An isoleucine on a helix marks the middle of this site, with a methionine one turn away on one side and a glutamate and a valine one turn away on the other. The target is a carrier domain-containing protein from Pseudomonadota, possibly one domain of a larger chain, and the binder is a nanobody. Every structure and binding outcome here comes from computation, and none has been measured.

Target sequence: MNEREIRLILVDGLEAGAVHQVNDVSIRESFLAGTRDLTFAELEMDSLAKMELCIAIEVGTGVSLAPEELGRFAAIGEIVTMLRERLHA

Starting nanobody: EVQLVESGGGVVQPGGSLRLSCAASGSISSAIALAWYRQAPGKQRELVALIMRNDSTGSADSVKGRFTISRVNAKDTVYLQMNSLRPEDTALYYCYMLYRPRGELVEYWGQGTLVTVSS

Predicted complex (target, then binder):
Amino acid sequence: MNEREIRLILVDGLEAGAVHQVNDVSIRESFLAGTRDLTFAELEMDSLAKMELCIAIEVGTGVSLAPEELGRFAAIGEIVTMLRERLHA
Amino acid sequence: EVQLVESGGGVVQPGGSLRLSCAASGSISSAIALAWYRQAPGKQRELVALIMRNDSTGSADSVKGRFTISRVNAKDTVYLQMNSLRPEDTALYYCYMLYRPRGELVEYWGQGTLVTVSS
């Protein structure tokens, strides 16, 4: 699974959780291209949105991540890095 | 195959409470997620509350502070405690289970239980 595929899984998960920033085409395409990150501070996700993201990650990659583990990351791009390491090991 | 059967729906006055139950015919302990959805007449089905494998919970903003999802694995049962009910909560409520028993993702839906909130 390549980096763009992982980024698309994460964008789809954010969209499923009603995280509105990913509806902006410029933001979405910049994130998919790897030229922009999305910080948890800017996303202001509630608990349901975090759970939706974790579900999308498990569905798309098979990696189980508990919602409370999201607190270890400052940005969505750090999850991309973690997933690449887990999936390419 | 897992079957989900909801119960506990009914007619209640605004401000009242109901507790919905969802009995599963199989184990719920390994589910990725268990949830309640609802669908009001003429509207799209919407996620109401979600509980993860590790018992973390979340709920939609429209029901936050009023609805609580829980589960008892020993009974293979999921619950939705609904307090301070409003007319806009009137809907058919569905139990949902997301499960991956053999590496393939499987979704299970109940038939629904009707909740009517009216004076």
């Amino acid at each position: 699974m390549n980096e763009r595929e992982i980024r698309l899984i994460l964008v789809d998960g954010l969209e499923a959780g009603a995280v509105h920033q990913v509806n902006d085409v410029s933001i979405r395409e910049s994130f998919l291209a790897g030229t922009r990150d999305l910080t948890f501070a800017e996303l202001e996700m509630d608990s349901l949105a975090k759970m939706e993201l974790c579900i999308a990650i498990e569905v798309g990659t098979g990696v189980s991540l508990a919602p409370e583990e999201l607190g270890r990351f400052a940005a969505i791009g750090e999850i991309v890095t973690m997933l690449r390491e887990r999936l390419h090991a | 195959e897992v079957q989900l059967v909801e119960s506990g729906g009914g007619v209640v006055q605004p401000g009242g409470s109901l507790r919905l139950s969802c009995a599963a015919s199989g184990s719920i302990s390994s589910a990725i997620a268990l949830a309640w959805y609802r669908q009001a007449p003429g509207k799209q089905r919407e996620l109401v509350a979600l509980i993860m494998r590790n018992d973390s919970t979340g709920s939609a903003d429209s029901v936050k502070g009023r609805f609580t999802i829980s589960r008892v694995n020993a009974k293979d049962t999921v619950y939705l405690q609904m307090n301070s009910l409003r007319p806009e909560d009137t809907a058919l409520y569905y139990c949902y289970m997301l499960y991956r028993p053999r590496g393939e993702l499987v979704e299970y839906w109940g038939q629904g239980t009707l909740v009517t909130v009216s004076s």

Residues are numbered sequentially along each chain, without an antibody numbering scheme. Each variant is compared with the parent, the best design so far, whose swaps it inherits.

Is the N54S+L105I variant predicted to bind the target more tightly than the starting parent? Yes, more tightly, and it becomes the parent. In CDR2, N54 hydrogen-bonds to target E68, whereas the shorter serine only grazes that loop region. In CDR3, I105 rests on target V59 just as leucine does. Elsewhere, binder I32 gains target I55, binder S56 gains target P67, and binder M52 trades target I55 for C54, while binder R100 loses a backbone hydrogen bond. The repacking may explain the gain, but neither swap can be credited alone.

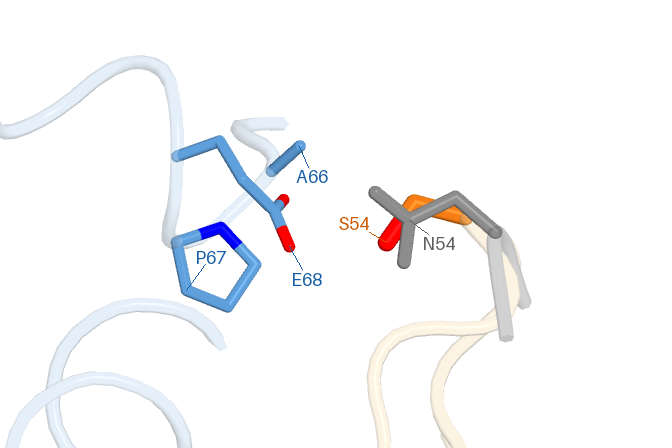
N54S is shown near target A66, P67 and E68, with the old side chain gray, the new one orange and target residues blue, as in every close-up. These views use one predicted model apiece and draw its polar contacts as dashes; the text goes by what most predictions agree on, which may be fewer bonds.

What happens to predicted binding with G58N+R100F? It falls sharply, and the parent stays. Binder G58 in CDR2 lightly touches target L48 and M51, and binder R100 in CDR3 skims target E58, V59 and G62. The variant cannot be placed reliably on the target, so it has no contacts to explain the loss.

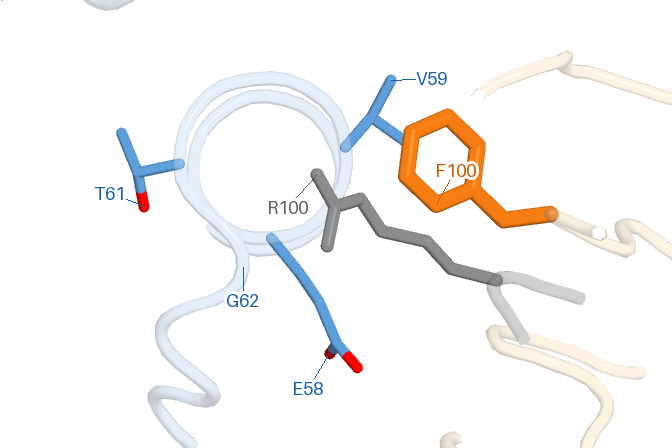
R100F is shown with target E58, V59, T61 and G62.

Is S54G+S56K expected to bind less or more avidly than the parent? Less avidly. Binder S56 lies against target P67 and hydrogen-bonds to target E68. Lysine might seem a natural partner for that glutamate, yet it only brushes E68 and M51, and binder G54 makes no lasting contact. A short hydroxyl side chain may fit here better than a long, flexible cation.

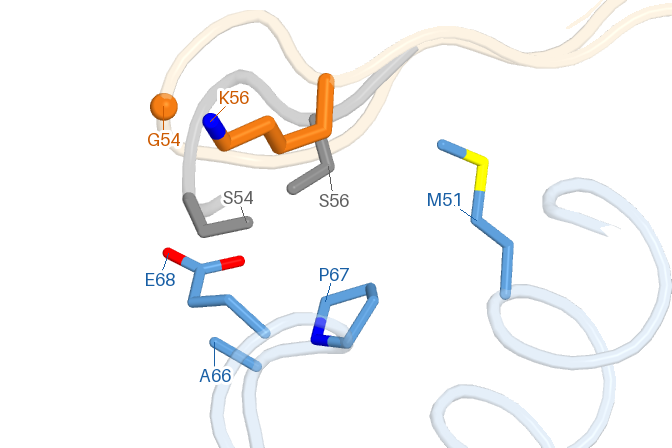
S56K and S54G are shown with target M51, A66, P67 and E68.

Does R53T+S59V bind more tightly than the parent in the model? No, less tightly. In CDR2, R53 forms a salt bridge with target E58, which the short, neutral threonine cannot replace. Binder V59, like the serine before it, only skims target L48, now along with S47. Binder R100 takes up a salt bridge with target E58, but this apparently does not make up for the changes.

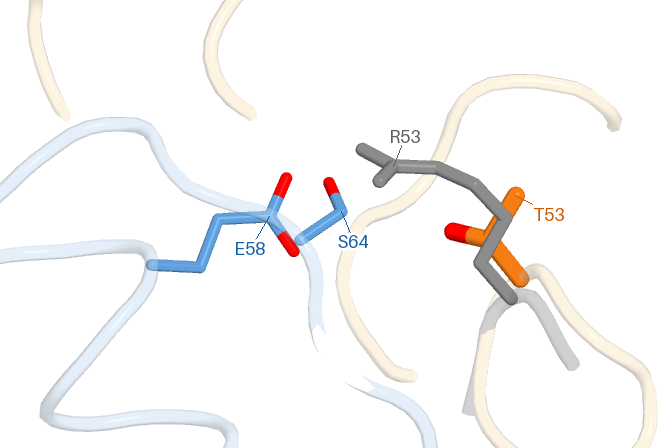
R53T is shown with target E58 and S64.

How does computed binding respond to M52Q+G58R? It drops steeply. Binder M52 in CDR2 nestles against target M51, C54 and P67, a nonpolar group that should suit a thioether better than glutamine's amide. Arginine also adds bulk where binder G58 has no side chain. Either could be responsible, as no dependable pose emerges.

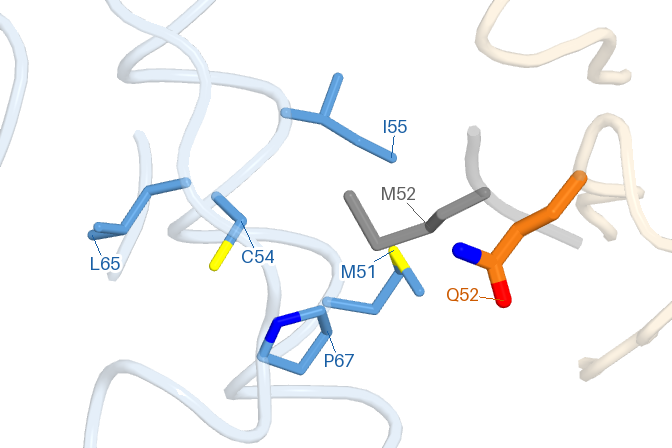
M52Q is shown with target M51, C54, I55, L65 and P67.

Is I32Y+L50I predicted to bind less or more avidly? Far less avidly. In CDR1, I32 sits on target I55 and E58. Tyrosine keeps both, reaches target C54 and S64, and hydrogen-bonds to the backbone of C54 and L65. In CDR2, I50 retains leucine's contacts with target M51 and I55. However, the salt bridge from binder R53 disappears, as does some packing by binder M52 and S56. The ring may win its contacts at its neighbors' expense.

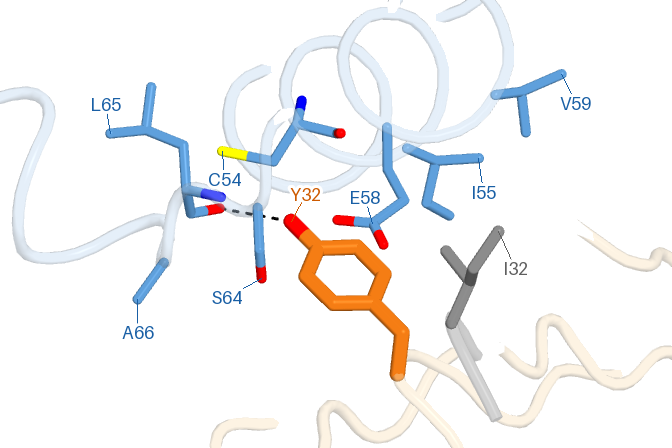
I32Y is shown with target C54, I55, E58, V59, S64, L65 and A66.

Is M52A+L98F modelled to bind more tightly than the parent? No, much less tightly, and its placement is uncertain. Alanine is probably too short to fill the space that binder M52 occupies against target M51, C54 and P67. Phenylalanine enlarges binder L98, a CDR3 residue that just grazes target I55 and V59. The two effects cannot be separated.

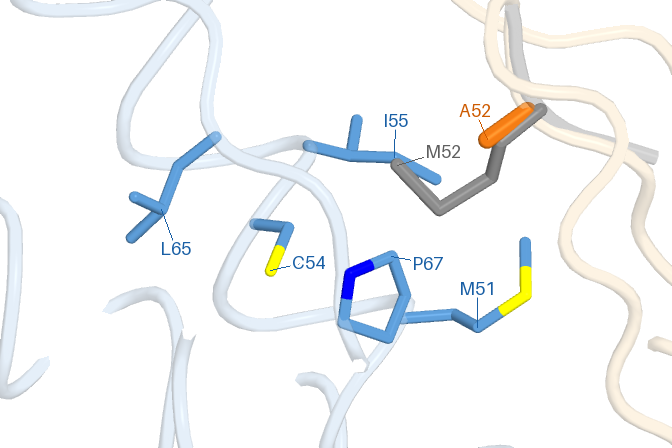
M52A is shown with target M51, C54, I55, L65 and P67.

What does T57A+L98I do to predicted binding? Binding increases, and both swaps pass into the new parent. Binder position 57 in CDR2 only brushes target M51, before and after. Binder I98 turns leucine's glancing touch into real packing on target V59. Binder I32 also reaches that valine, and binder M52 regains target I55. A snugger hydrophobic cluster is a plausible reason, though T57A may contribute.

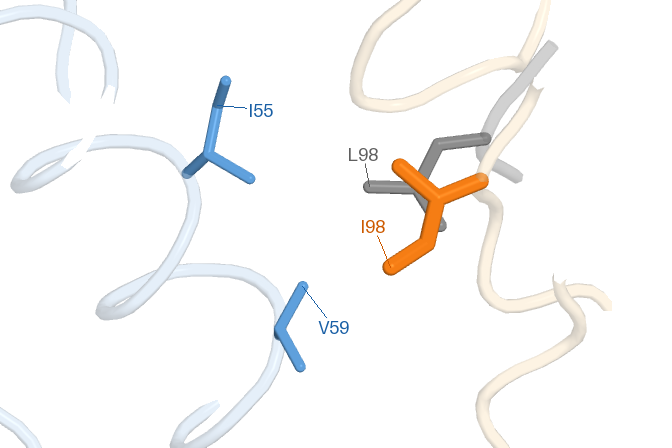
L98I is shown with target I55 and V59.

Should we expect I32R+L50I to bind less or more avidly? Far less avidly. In the parent, binder I32 covers target I55, E58 and V59, and binder L50 lies on target L48 and I55. Arginine could in principle pair with target E58, but it brings a charge into largely nonpolar surroundings. With no trustworthy pose, that explanation remains a guess.

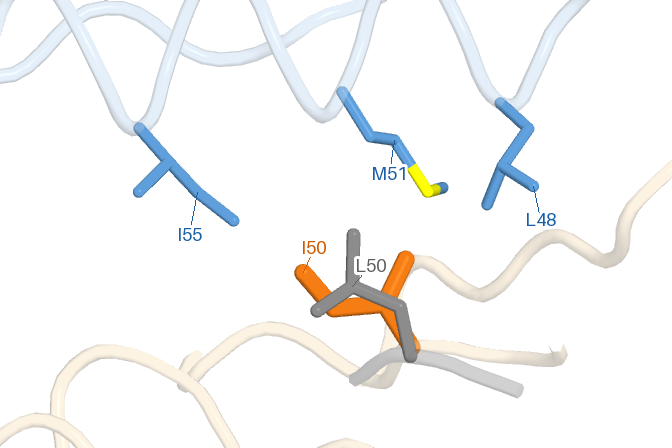
L50I is shown with target L48, M51 and I55.

Does L50A+S59Y give tighter predicted binding than the parent? No, weaker. Trimming binder L50 to alanine gives up its packing on target L48 and I55 and leaves a faint touch on M51. Binder Y59, despite its size, only skims target S47 and L48. Framework residue L47 picks up target E52, but the lost hydrophobic cover probably matters more.

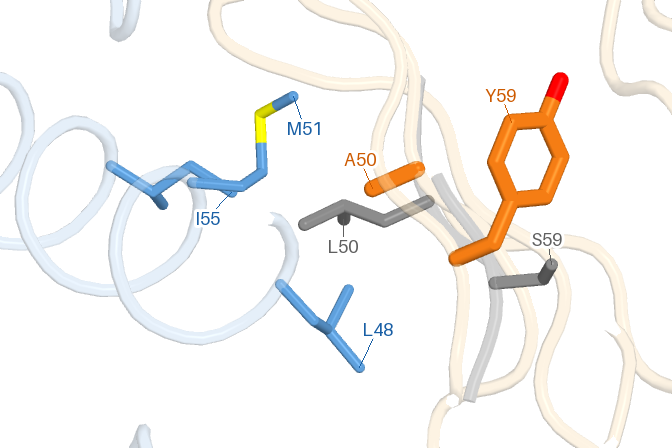
L50A and S59Y are shown with target L48, M51 and I55.

What happens to modelled binding when R100W+I105M is introduced? It decreases greatly. Binder R100 runs lightly along target residues E58 to G62, whereas tryptophan settles on V59. Binder M105 contacts that same valine, as isoleucine does. Meanwhile binder I32 loses target V59 and binder M52 loses target I55, which suggests that the new side chains disturb the existing cluster.

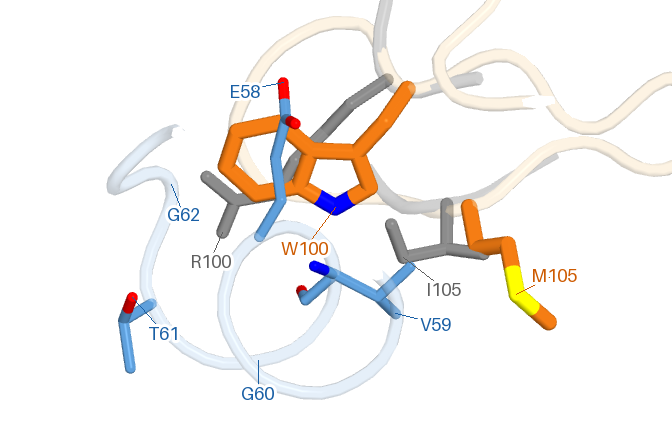
R100W and I105M are shown with target E58, V59, G60, T61 and G62.

Is R53D+S56I computed to bind less or more avidly than the parent? Less avidly. Aspartate at binder position 53 replaces the salt bridge to target E58 with two negative charges close together. Binder I56 keeps serine's contact with target P67 and adds M51, but has no hydroxyl for target E68. The extra packing seems a poor exchange for two polar links.

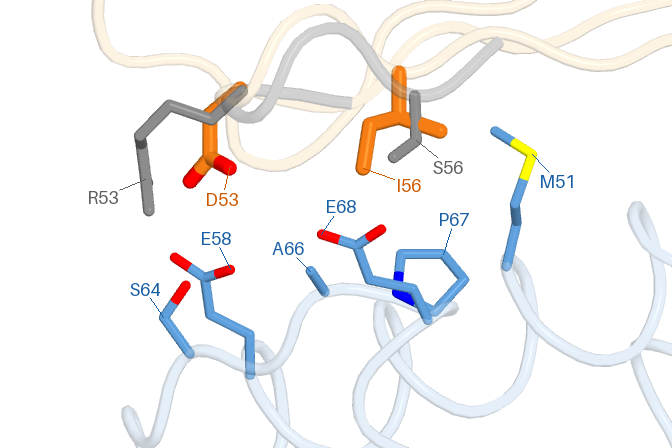
S56I and R53D are shown with target M51, E58, S64, A66, P67 and E68.

Is I32V+R100I expected to hold the target more tightly? No, much less tightly. One carbon smaller than isoleucine, binder V32 keeps target I55 and E58 but no longer reaches V59. Binder I100 presses on target E58 and V59, where arginine makes only light contact. Every hydrophobic replacement for R100 so far accompanies a large predicted loss, hinting that the end of this target helix prefers a polar partner.

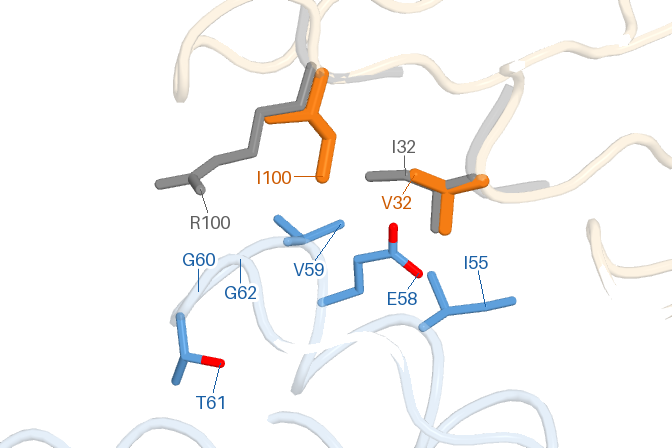
I32V and R100I are shown with target I55, E58, V59, G60, T61 and G62.

Where does predicted binding go with L50I+R53T? Steeply down. Binder I50 keeps leucine's contacts with target L48 and I55 and adds M51, while binder T53 again abandons the salt bridge to target E58. R53T accompanies a milder loss in an earlier parent, and all three L50I variants fare very poorly. Branching next to the backbone may be unwelcome at position 50, although the contacts do not show why.

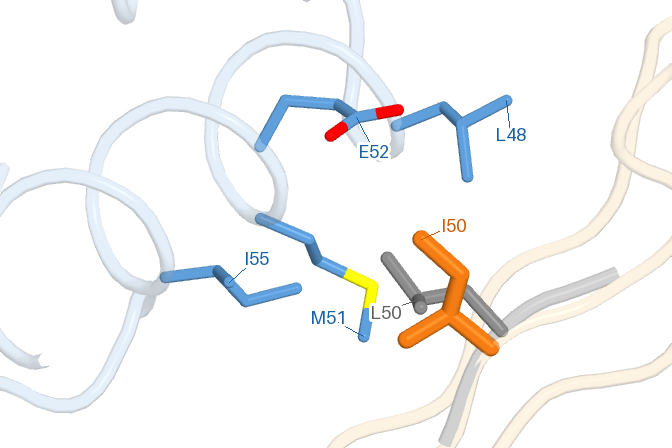
L50I is shown with target L48, M51, E52 and I55.

Is G58D+Y99E predicted to bind less or more avidly? More avidly, so it takes over as parent. Where binder G58 merely grazes target L48 and M51, aspartate hydrogen-bonds to target S47 and packs against L48. A short carboxylate is a good acceptor for a serine hydroxyl. Binder position 99 in CDR3 has no lasting target contact as either residue, so D58 is the likelier cause, though an indirect effect of E99 remains possible.

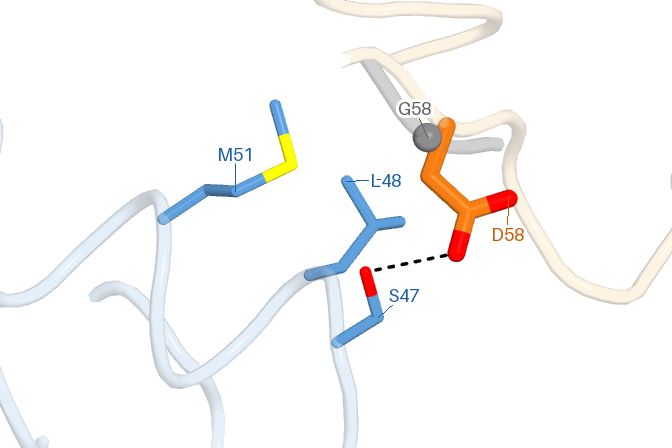
G58D is shown with target S47, L48 and M51.

Does the model have L50W+I51L binding more tightly than the parent? No, far less tightly, with no credible pose. Binder L50 already fits against target L48, M51 and I55, and tryptophan may simply be too large for that space. Binder I51 hardly touches target M51, so its swap might act through the shape of CDR2.

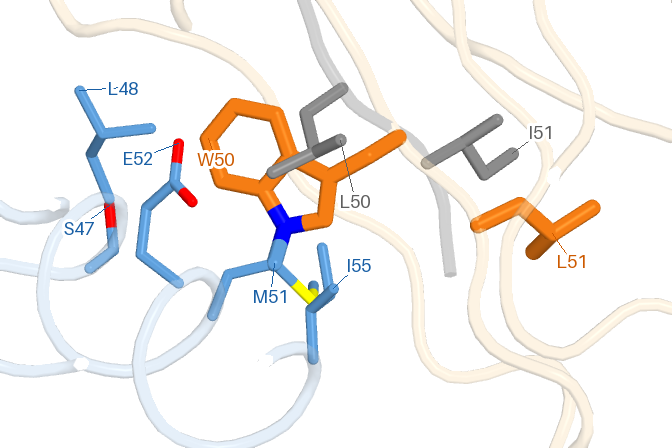
L50W and I51L are shown with target S47, L48, M51, E52 and I55.

How is binding expected to change with I32L+S54W? It falls a long way. Binder W54 spreads over target S64 through P67, where serine only brushes A66 and P67, and binder R53 gains a hydrogen bond to target S64. Yet binder L32 keeps only target E58, losing I55 and V59. Binder I98 and R100 also lose interactions with that valine. New contact at the rim apparently cannot repay losses in the center.

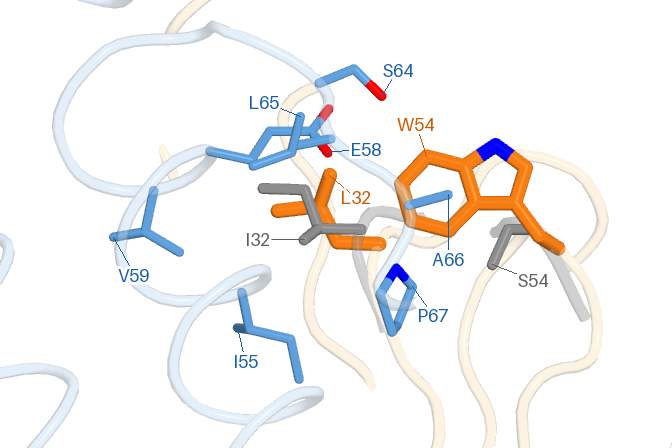
S54W and I32L are shown with target I55, E58, V59, S64, L65, A66 and P67.

Is S56G+D58E modelled to bind less or more avidly than the parent? Less avidly. Glycine at binder position 56 forfeits both the packing on target P67 and the hydrogen bond to target E68. At binder position 58, glutamate lies against target S47, L48 and M51 but lacks aspartate's hydrogen bond to S47. The charge is unchanged, so reach may be what matters there.

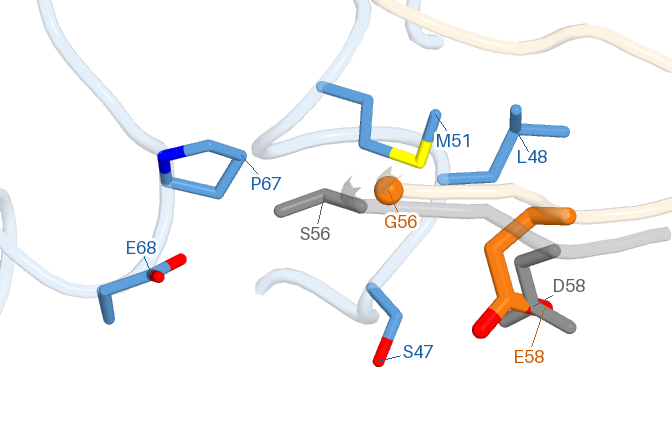
D58E and S56G are shown with target S47, L48, M51, P67 and E68.

Is D58G+I105L predicted to bind more tightly than the parent? No, much less tightly. Both swaps restore starting residues. Binder G58 loses the hydrogen bond to target S47 and only grazes L48 and M51. Binder L105 still meets target V59, but binder I98 slips off it and binder R100 stops packing on target G62. This supports keeping D58 and I105, without showing which matters more.

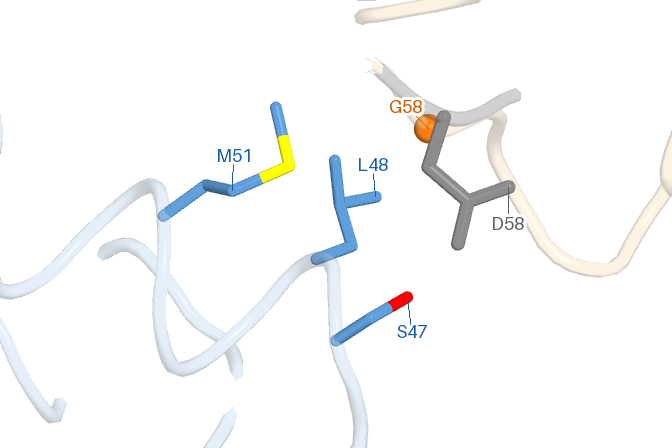
D58G is shown with target S47, L48 and M51.

The best design overall carries N54S+T57A+G58D+L98I+Y99E+L105I. It is predicted to bind far better than the starting nanobody, and its interface is modelled with confidence.

Final nanobody: EVQLVESGGGVVQPGGSLRLSCAASGSISSAIALAWYRQAPGKQRELVALIMRSDSADSADSVKGRFTISRVNAKDTVYLQMNSLRPEDTALYYCYMIERPRGEIVEYWGQGTLVTVSS

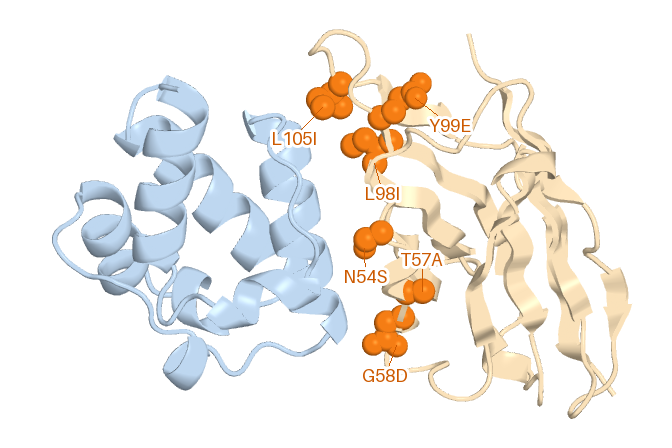
The whole final complex is shown with the target pale blue, the binder pale orange and the side chains that differ from the start as orange spheres.

What, then, does this target want from a binder? The predictions favor closely fitted, medium-sized nonpolar side chains over the strip formed by target L48, M51, I55 and V59. Binder I32 spans target I55, E58 and V59, binder L50 covers target L48, M51 and I55, and binder M52 reaches target M51, C54, I55 and P67. Binder I98 and I105 close around target V59, while binder A33 and L47 add contacts with target I55 and L48, respectively.

Around that core, the predictions favor polar side chains of the right length: binder R53 for a salt bridge to target E58, S56 for a hydrogen bond to target E68, D58 for one to target S47, and R100 for one to the backbone of target V59. Framework residue D61 remains near target D46, a like-charge pairing that no variant probes.

Since all swaps come in pairs, the preferences at single positions are inferences. With that caution, the predictions argue against resizing or reshaping binder positions 32, 50 and 52, even conservatively, against hydrophobic replacements for R100, and against giving up the polar links at 53, 56 and 58. They also disfavor large aromatic side chains that add contacts while existing ones are lost.